# Reading an antibody interface, swap by swap

The target is a putative pterin-4-alpha-carbinolamine dehydratase from Spongiibacteraceae: MSEIAALSDTEVQARLESHNEWALQGSKLYRRLVFEDFVHAFGFMTQIAIVAEKIDHHPEWANVYRTVDIYLTTHEAGGVSERDFELLEKIEHLIGDR

The starting antibody Fv, numbered sequentially along each chain, is: VH: EVQLVESGGGLVQPGGSLRLSCAASGFFFFGYPIHWVRQAPGKGLEWVAYIFAIMGIPYYADSVKGRFTISADTSKNTAYLQMNSLRAEDTAVYYCARDDLDDTPVAGSVLTFGYWGQGTLVTVSS VL: DIQMTQSPSSLSASVGDRVTITCRASQSVNNYLAWYQQKPGKAPKLLIYSTSNLQSGVPSRFSGSRSGTDFTLTISSLQPEDFATYYCQQYFSTPYTFGQGTKVEIK

A model of the two together, with the target as the first chain:
Amino acid sequence: MSEIAALSDTEVQARLESHNEWALQGSKLYRRLVFEDFVHAFGFMTQIAIVAEKIDHHPEWANVYRTVDIYLTTHEAGGVSERDFELLEKIEHLIGDR
Amino acid sequence: EVQLVESGGGLVQPGGSLRLSCAASGFFFFGYPIHWVRQAPGKGLEWVAYIFAIMGIPYYADSVKGRFTISADTSKNTAYLQMNSLRAEDTAVYYCARDDLDDTPVAGSVLTFGYWGQGTLVTVSS
Amino acid sequence: DIQMTQSPSSLSASVGDRVTITCRASQSVNNYLAWYQQKPGKAPKLLIYSTSNLQSGVPSRFSGSRSGTDFTLTISSLQPEDFATYYCQQYFSTPYTFGQGTKVEIK
């Protein structure tokens, strides 16, 4: 199994120019989403869970009522990797299909 | 109503320690990042640290890393800033602030400091 | 770290004037730029977030805009209550950083 390399902060910042709803907090990609109510928030997390399991890469996240906080990082890389951007793009696709 | 109240400021000698408190009310403390921002007399604002209690994630500015520790006690709805090895340049009014704004639509983004405390003065002087 | 360079450091203006304050980021911060107002002895008050969105309760005479890494706060018609110090802040990446501030004084 190949080891996954962390992207530099410069590379991550450059990639985030085309993903302008995400920020770089503590060397992790971060986004907060606020939904109409709890059911919409939880339903969205369920959609993410399906795609995350499919690609075997999972977010660090929390839900409080209608708020979902999402952090993406690759622990074995010690930072943000291409795997995080793969999941980011899946999440953005799910947001767009709403 | 959202309220943040700082306490624990005072006069301390260089090399000393102080612990600041930020008591929160009117919101679910666990679910919001809490920040410390300081302002030296007659100077601008400087971000110091944050903690996001539900995620257990603290972050520090380089100027305080290794000397300051931010923590949270969710049972008391209070964030703390433990300041050790204090220097003259740490003299400032210390504000706590909540990361988040009014309700945002579904495609909301990272939010910033919509709510601030009144500040507490820390003076580091011989 | 991302440096925020704010200008001017101070200005004098009359009630009714159009006031413009600029803030330049040393590298891209996307739209994660906020503006704060601070009066003496008080905590900062958020005016604008995400470059151009007015915080609830902020008068419509305040507006924000972006051109690349240059950000602008505009007060279209200055009012007596607008005499204060203004700060920009990036919140794109930690450490979050502020501009040095712009003091707006009454003429």

All structures and binding effects here are computed, not measured.

## 1. Heavy-chain V106F and A107N

Predicted affinity is higher than for the starting design, so this variant becomes the reference. In CDR-H3, heavy-chain Val106 makes a backbone hydrogen bond with target Val34, whereas Phe106 packs against target Arg98. Position 107 only grazes the target with either residue. The ring's longer reach may explain the gain, though neither swap is tested alone.

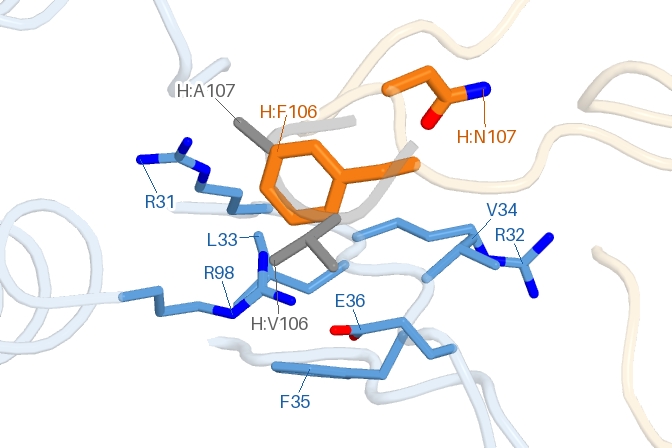
Heavy-chain V106F and A107N near target Val34 and Arg98, with old side chains gray, new ones orange and target residues blue. In every panel, a dashed line is a polar contact in that particular model; only those that persist from model to model count as bonds in the text.

## 2. Heavy-chain F106Y and S109P

The pair ranks worse and is dropped. Heavy-chain Tyr106 hydrogen-bonds to target Arg98 and the Val34 backbone, and adds packing on Phe35 and Ile95. Heavy-chain Pro109 rests on target Arg31, as serine does. Light-chain Asn30 loses target Asn20, but the otherwise richer contacts leave the decline unexplained.

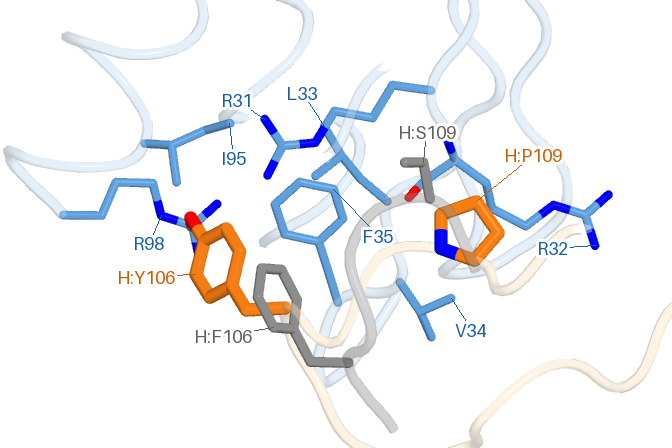
Heavy-chain F106Y and S109P beside target Arg31, Phe35, Ile95 and Arg98.

## 3. Heavy-chain P33A and light-chain Y32R

This variant scores far below the reference and cannot be placed reliably on the target. In the reference, heavy-chain Pro33 hardly reaches the target, while light-chain Tyr32 in CDR-L1 hydrogen-bonds to the backbone of target Asn20 and Glu21 and packs on Ala23. Losing that ring is the likelier cause.

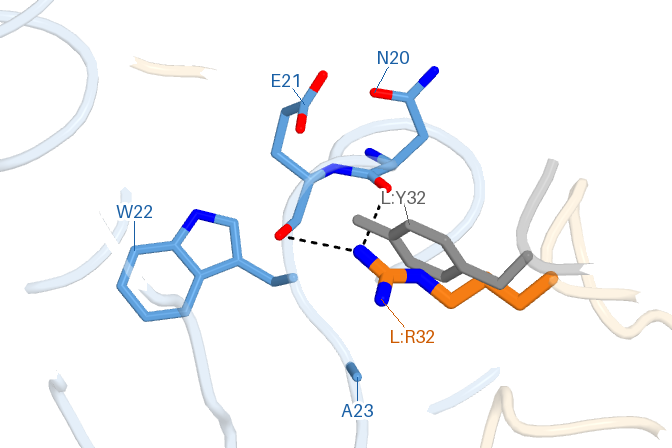
Light-chain Y32R beside target Asn20, Glu21, Trp22 and Ala23.

## 4. Heavy-chain S109P and light-chain Y96L

These swaps are expected to reduce affinity. Heavy-chain Pro109 trades serine's contact with target Arg31 for Ala23 and Tyr30, and heavy-chain Phe106 leaves target Arg98. In CDR-L3, light-chain Leu96 lacks the hydroxyl with which tyrosine bonds to target Gln25 and finds no stable partner, a plausible cost.

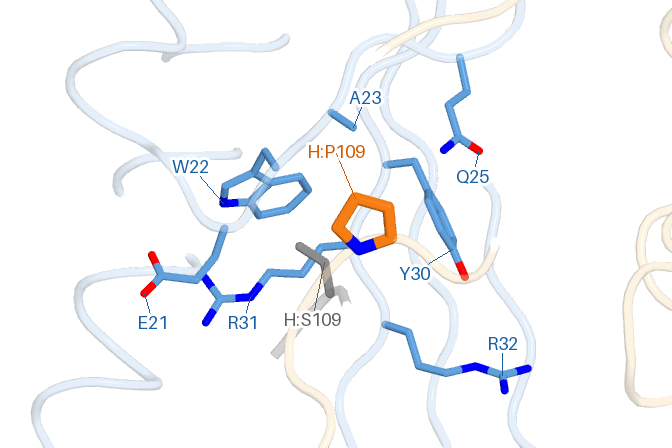
Heavy-chain S109P near target Ala23, Tyr30 and Arg31.

## 5. Heavy-chain T104N and light-chain Y91F

Predicted affinity is much lower, and no dependable complex emerges. Heavy-chain Thr104 only brushes target Val34, and light-chain Tyr91 only brushes target Ala23, so direct contacts do not explain the loss.

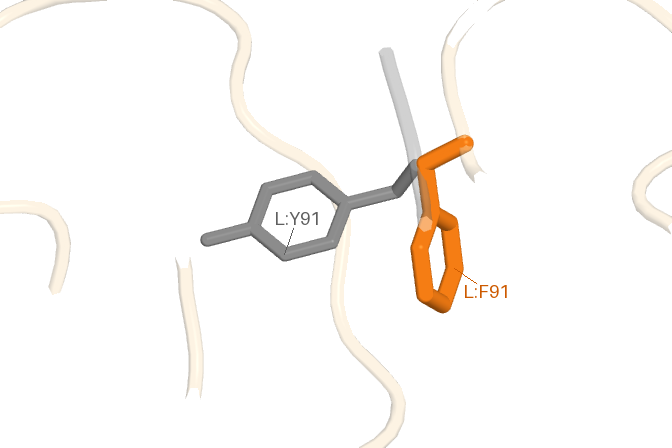
Light-chain Y91F, with no target residue close enough to be drawn.

## 6. Heavy-chain F52P and light-chain Y32N

The variant ranks far worse, with its binding mode uncertain. It removes heavy-chain Phe52, which lies against target Asp69 and Tyr71, along with the light-chain Tyr32 ring. Proline may also distort CDR-H2, so either swap could be responsible.

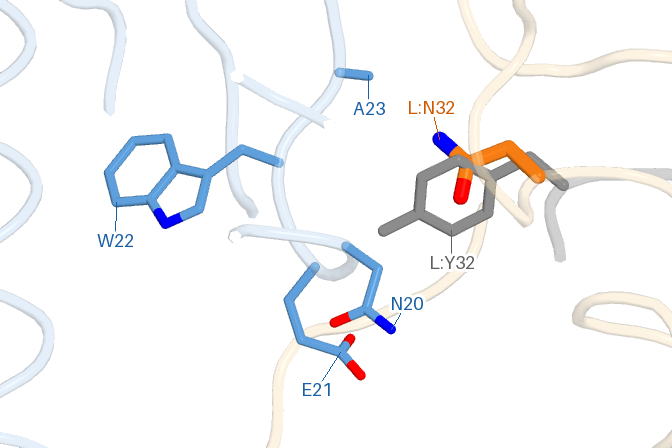
Light-chain Y32N beside target Asn20, Glu21, Trp22 and Ala23.

## 7. Heavy-chain F30S and light-chain F92L

Together these are expected to enhance affinity, and they enter the reference. Heavy-chain position 30 has no lasting target contact before or after. Light-chain Leu92 gives up target Ala23 but keeps the packing on Gln13 and Leu16 and the backbone bond with Leu24. Light-chain Ile2 and Asn30 now reach target Gln13 and Glu17, respectively, suggesting that a smaller side chain lets the light chain settle against this helix.

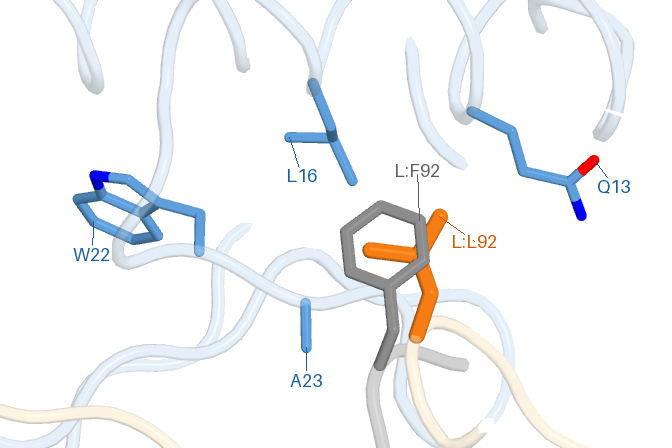
Light-chain F92L among target Gln13, Leu16, Trp22 and Ala23.

## 8. Heavy-chain F106Y and light-chain S93T

The result scores far below the updated reference. There, heavy-chain Phe106 packs on target Leu33, Phe35, Ile95 and Arg98 and bonds to the Val34 backbone. Tyrosine loses Leu33 and Ile95, perhaps because its hydroxyl suits this largely nonpolar patch poorly. Light-chain Thr93 exchanges serine's hydrogen bond to target Gln13 for one to the Leu24 backbone, which may also cost.

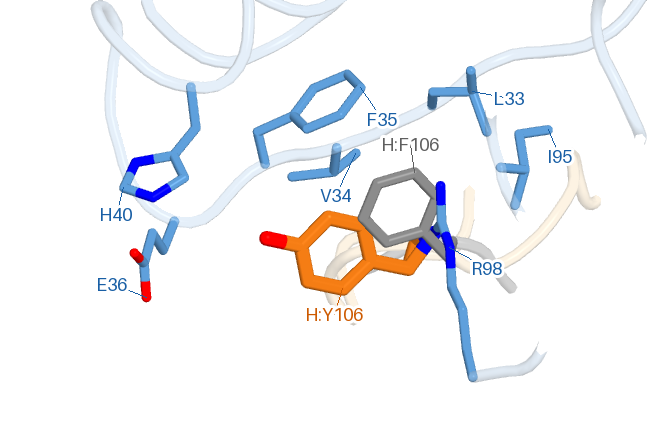
Heavy-chain F106Y near target Leu33, Phe35, Ile95 and Arg98.

## 9. Heavy-chain F106I and light-chain T94R

This combination is expected to hurt badly and yields no trustworthy structure. Isoleucine lacks the flat face of heavy-chain Phe106. Light-chain Thr94 packs on target Gln25 and bonds to the backbone of Leu24 and Gly26, a close fit that may leave no room for arginine.

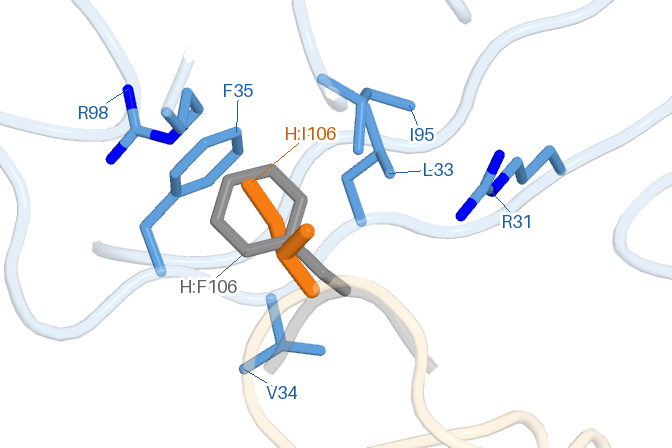
Heavy-chain F106I near target Leu33, Phe35, Ile95 and Arg98.

## 10. Heavy-chain L101A and light-chain L92F

Predicted affinity is far lower. Shortening heavy-chain Leu101 keeps contact with target Arg32 but loses Tyr30. Light-chain Phe92 matches leucine's contacts, yet light-chain Ile2 no longer meets target Gln13. That fits the reading of variant 7, although the lost Tyr30 packing could matter as much.

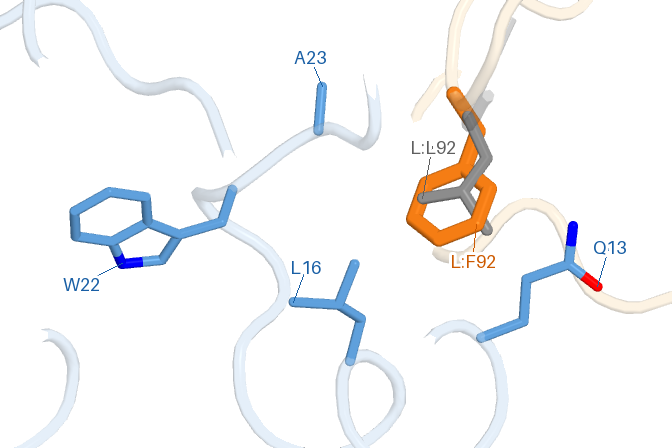
Light-chain L92F beside target Gln13 and Leu16.

## 11. Heavy-chain F52L and F106V

The variant ranks much worse. Heavy-chain Phe52 spans target Tyr30, Asp69 and Tyr71, whereas leucine reaches only Asp69. Heavy-chain Val106 retains the backbone bond with target Val34 but none of the ring's packing. A new hydrogen bond from heavy-chain Tyr50 to target Tyr71 apparently cannot make up for the missing aromatic surface.

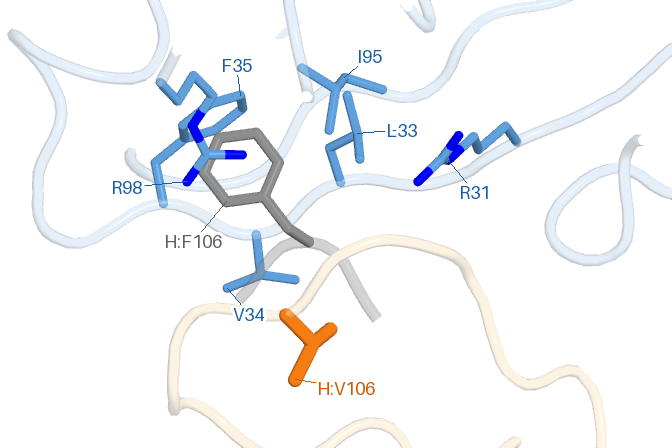
Heavy-chain F106V near target Leu33, Val34, Phe35 and Arg98.

## 12. Heavy-chain F52V and M55Y

These CDR-H2 swaps are expected to reduce affinity sharply, and the docking becomes unreliable. Valine is probably too short to replace heavy-chain Phe52. Flexible heavy-chain Met55 fits against target Glu60, Trp61 and Tyr71, where a rigid ring may struggle.

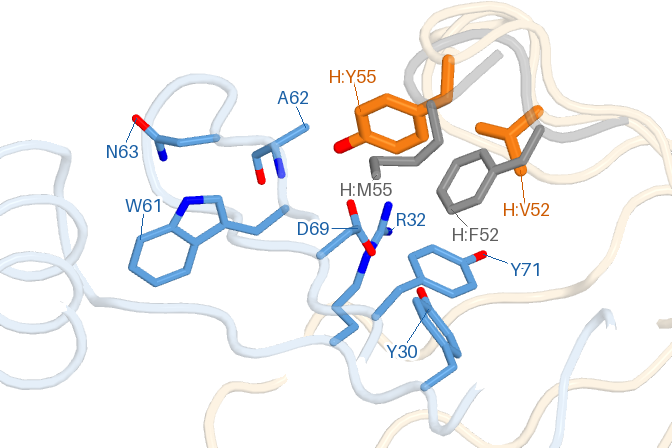
Heavy-chain F52V and M55Y, laid onto the earlier design's pose, near target Tyr30, Trp61, Asp69 and Tyr71.

## 13. Heavy-chain G108L and light-chain Y96F

Predicted affinity is probably lower, so the reference stands. Heavy-chain Leu108 packs on target Glu21 and Arg31, where glycine makes little contact. Light-chain Phe96 still touches target Gln25 but cannot hydrogen-bond to it. As in variant 4, the missing hydroxyl is a suspect.

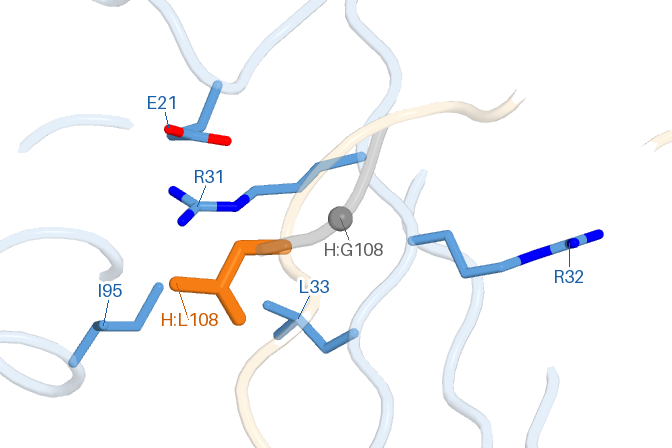
Heavy-chain G108L near target Glu21, Arg31 and Arg32.

## 14. Light-chain Y91K and L92W

This pair scores far below the reference, with no credible placement. Light-chain Tyr91 only skims target Ala23 and Gln25, but lysine may bury a charge within the antibody. Tryptophan may crowd the spot where light-chain Leu92 meets target Gln13 and Leu16.

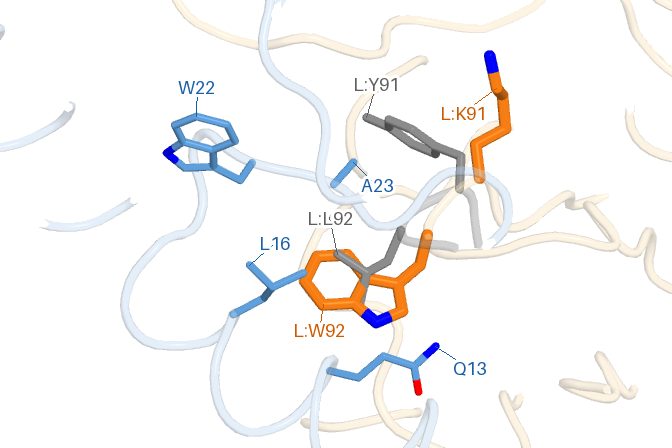
Light-chain Y91K and L92W near target Gln13, Leu16, Trp22 and Ala23.

## 15. Heavy-chain G31F and light-chain S93K

The swaps are expected to hurt severely, and the pose is unresolved. Heavy-chain Gly31 bonds through its backbone to target Arg32, while light-chain Ser93 bonds to target Gln13 and packs on Leu24. Both sit close to the target, so larger residues may not fit.

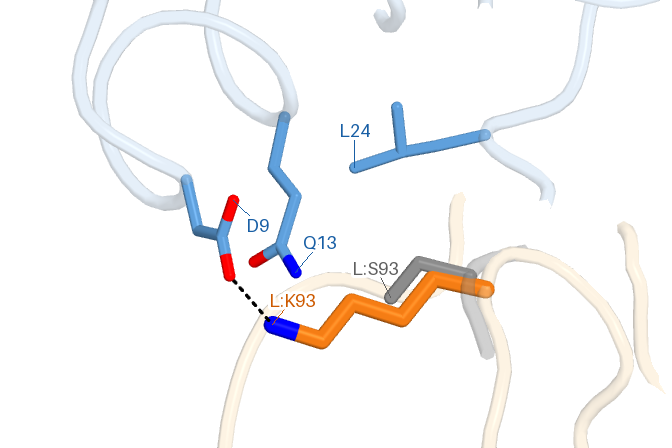
Light-chain S93K near target Asp9, Gln13 and Leu24.

## 16. Heavy-chain P33H and S109P

The variant ranks better and becomes the reference. In CDR-H1, heavy-chain Pro33 has no persistent target contact, but histidine hydrogen-bonds to target Gln25 and packs on it and Tyr30. Heavy-chain Pro109 also meets target Tyr30, where serine only skirts Glu21 and Arg32. The backbone bond with target Val34 passes from heavy-chain Phe106 to Pro105. Since S109P also appears in the worse-ranking variants 2 and 4, histidine is the likelier contributor, though it is never tested alone.

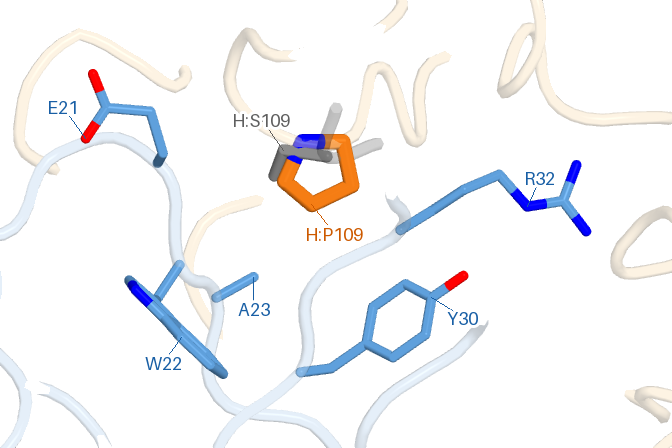
Heavy-chain S109P near target Glu21, Tyr30 and Arg32.

## 17. Heavy-chain M55L and D99E

Predicted affinity is lower, and the swaps are discarded. Heavy-chain Leu55 keeps target Trp61, Ala62 and Tyr71 but loses Glu60. Heavy-chain Glu99 forms a salt bridge with target Arg32 that the shorter aspartate lacks. Meanwhile, heavy-chain His33 loses its packing on target Gln25, heavy-chain Tyr50 its bond to that residue, and heavy-chain Phe52 its contact with target Tyr30. These losses may outweigh the gains.

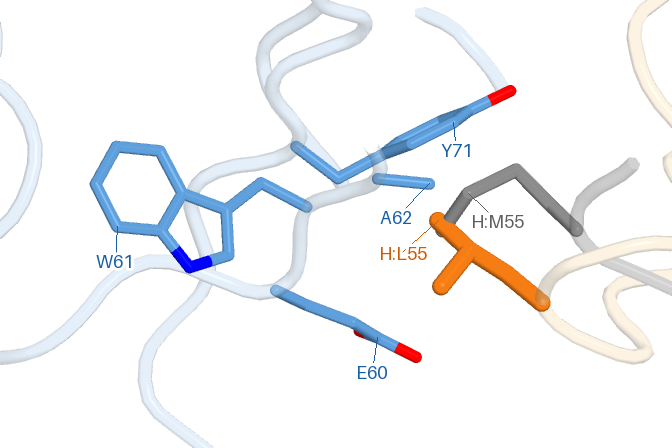
Heavy-chain M55L beside target Glu60, Trp61, Ala62 and Tyr71.

## What this target wants

Variant 16 is the best overall, with a confidently modelled interface and far higher predicted affinity than the start. It carries heavy-chain F30S, P33H, V106F, A107N and S109P, plus light-chain F92L.

Its sequence is: VH: EVQLVESGGGLVQPGGSLRLSCAASGFFFSGYHIHWVRQAPGKGLEWVAYIFAIMGIPYYADSVKGRFTISADTSKNTAYLQMNSLRAEDTAVYYCARDDLDDTPFNGPVLTFGYWGQGTLVTVSS VL: DIQMTQSPSSLSASVGDRVTITCRASQSVNNYLAWYQQKPGKAPKLLIYSTSNLQSGVPSRFSGSRSGTDFTLTISSLQPEDFATYYCQQYLSTPYTFGQGTKVEIK

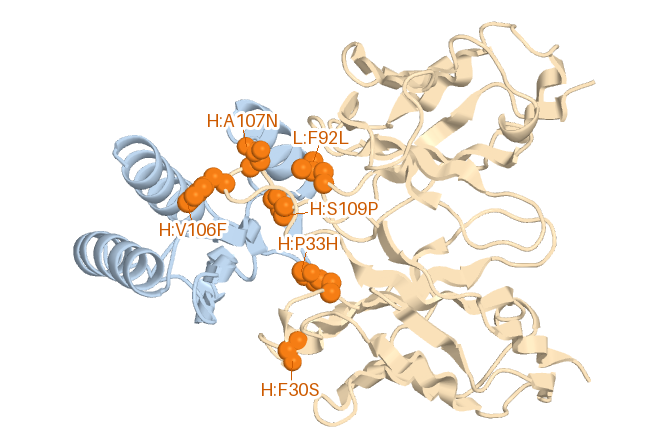
The final complex, with the target pale blue, the binder pale orange and side chains that differ from the start as orange spheres.

Because the swaps come in pairs, each preference is an inference. On the heavy chain, the predictions favor Phe52 against target Tyr30 and Tyr71, flexible Met55 beside target Trp61, and Phe106 on the patch around target Leu33 and Phe35. Heavy-chain Leu101 and Pro109 add nonpolar cover for target Tyr30, and heavy-chain Asp102 pairs with target Arg32. Target Gln25 appears to want hydrogen-bonding rings, supplied by heavy-chain His33 and Tyr50 and light-chain Tyr96.

On the light chain, the predictions favor Tyr32 along the target's Asn20 to Trp22 backbone, and compact Leu92, Ser93 and Thr94 where CDR-L3 meets target Gln13 and Leu24.

They disfavor bulk at those CDR-L3 positions or heavy-chain Gly31, shrinking the interface rings, adding a hydroxyl to heavy-chain Phe106, and gaining a salt bridge at the expense of contacts around target Gln25 and Tyr30.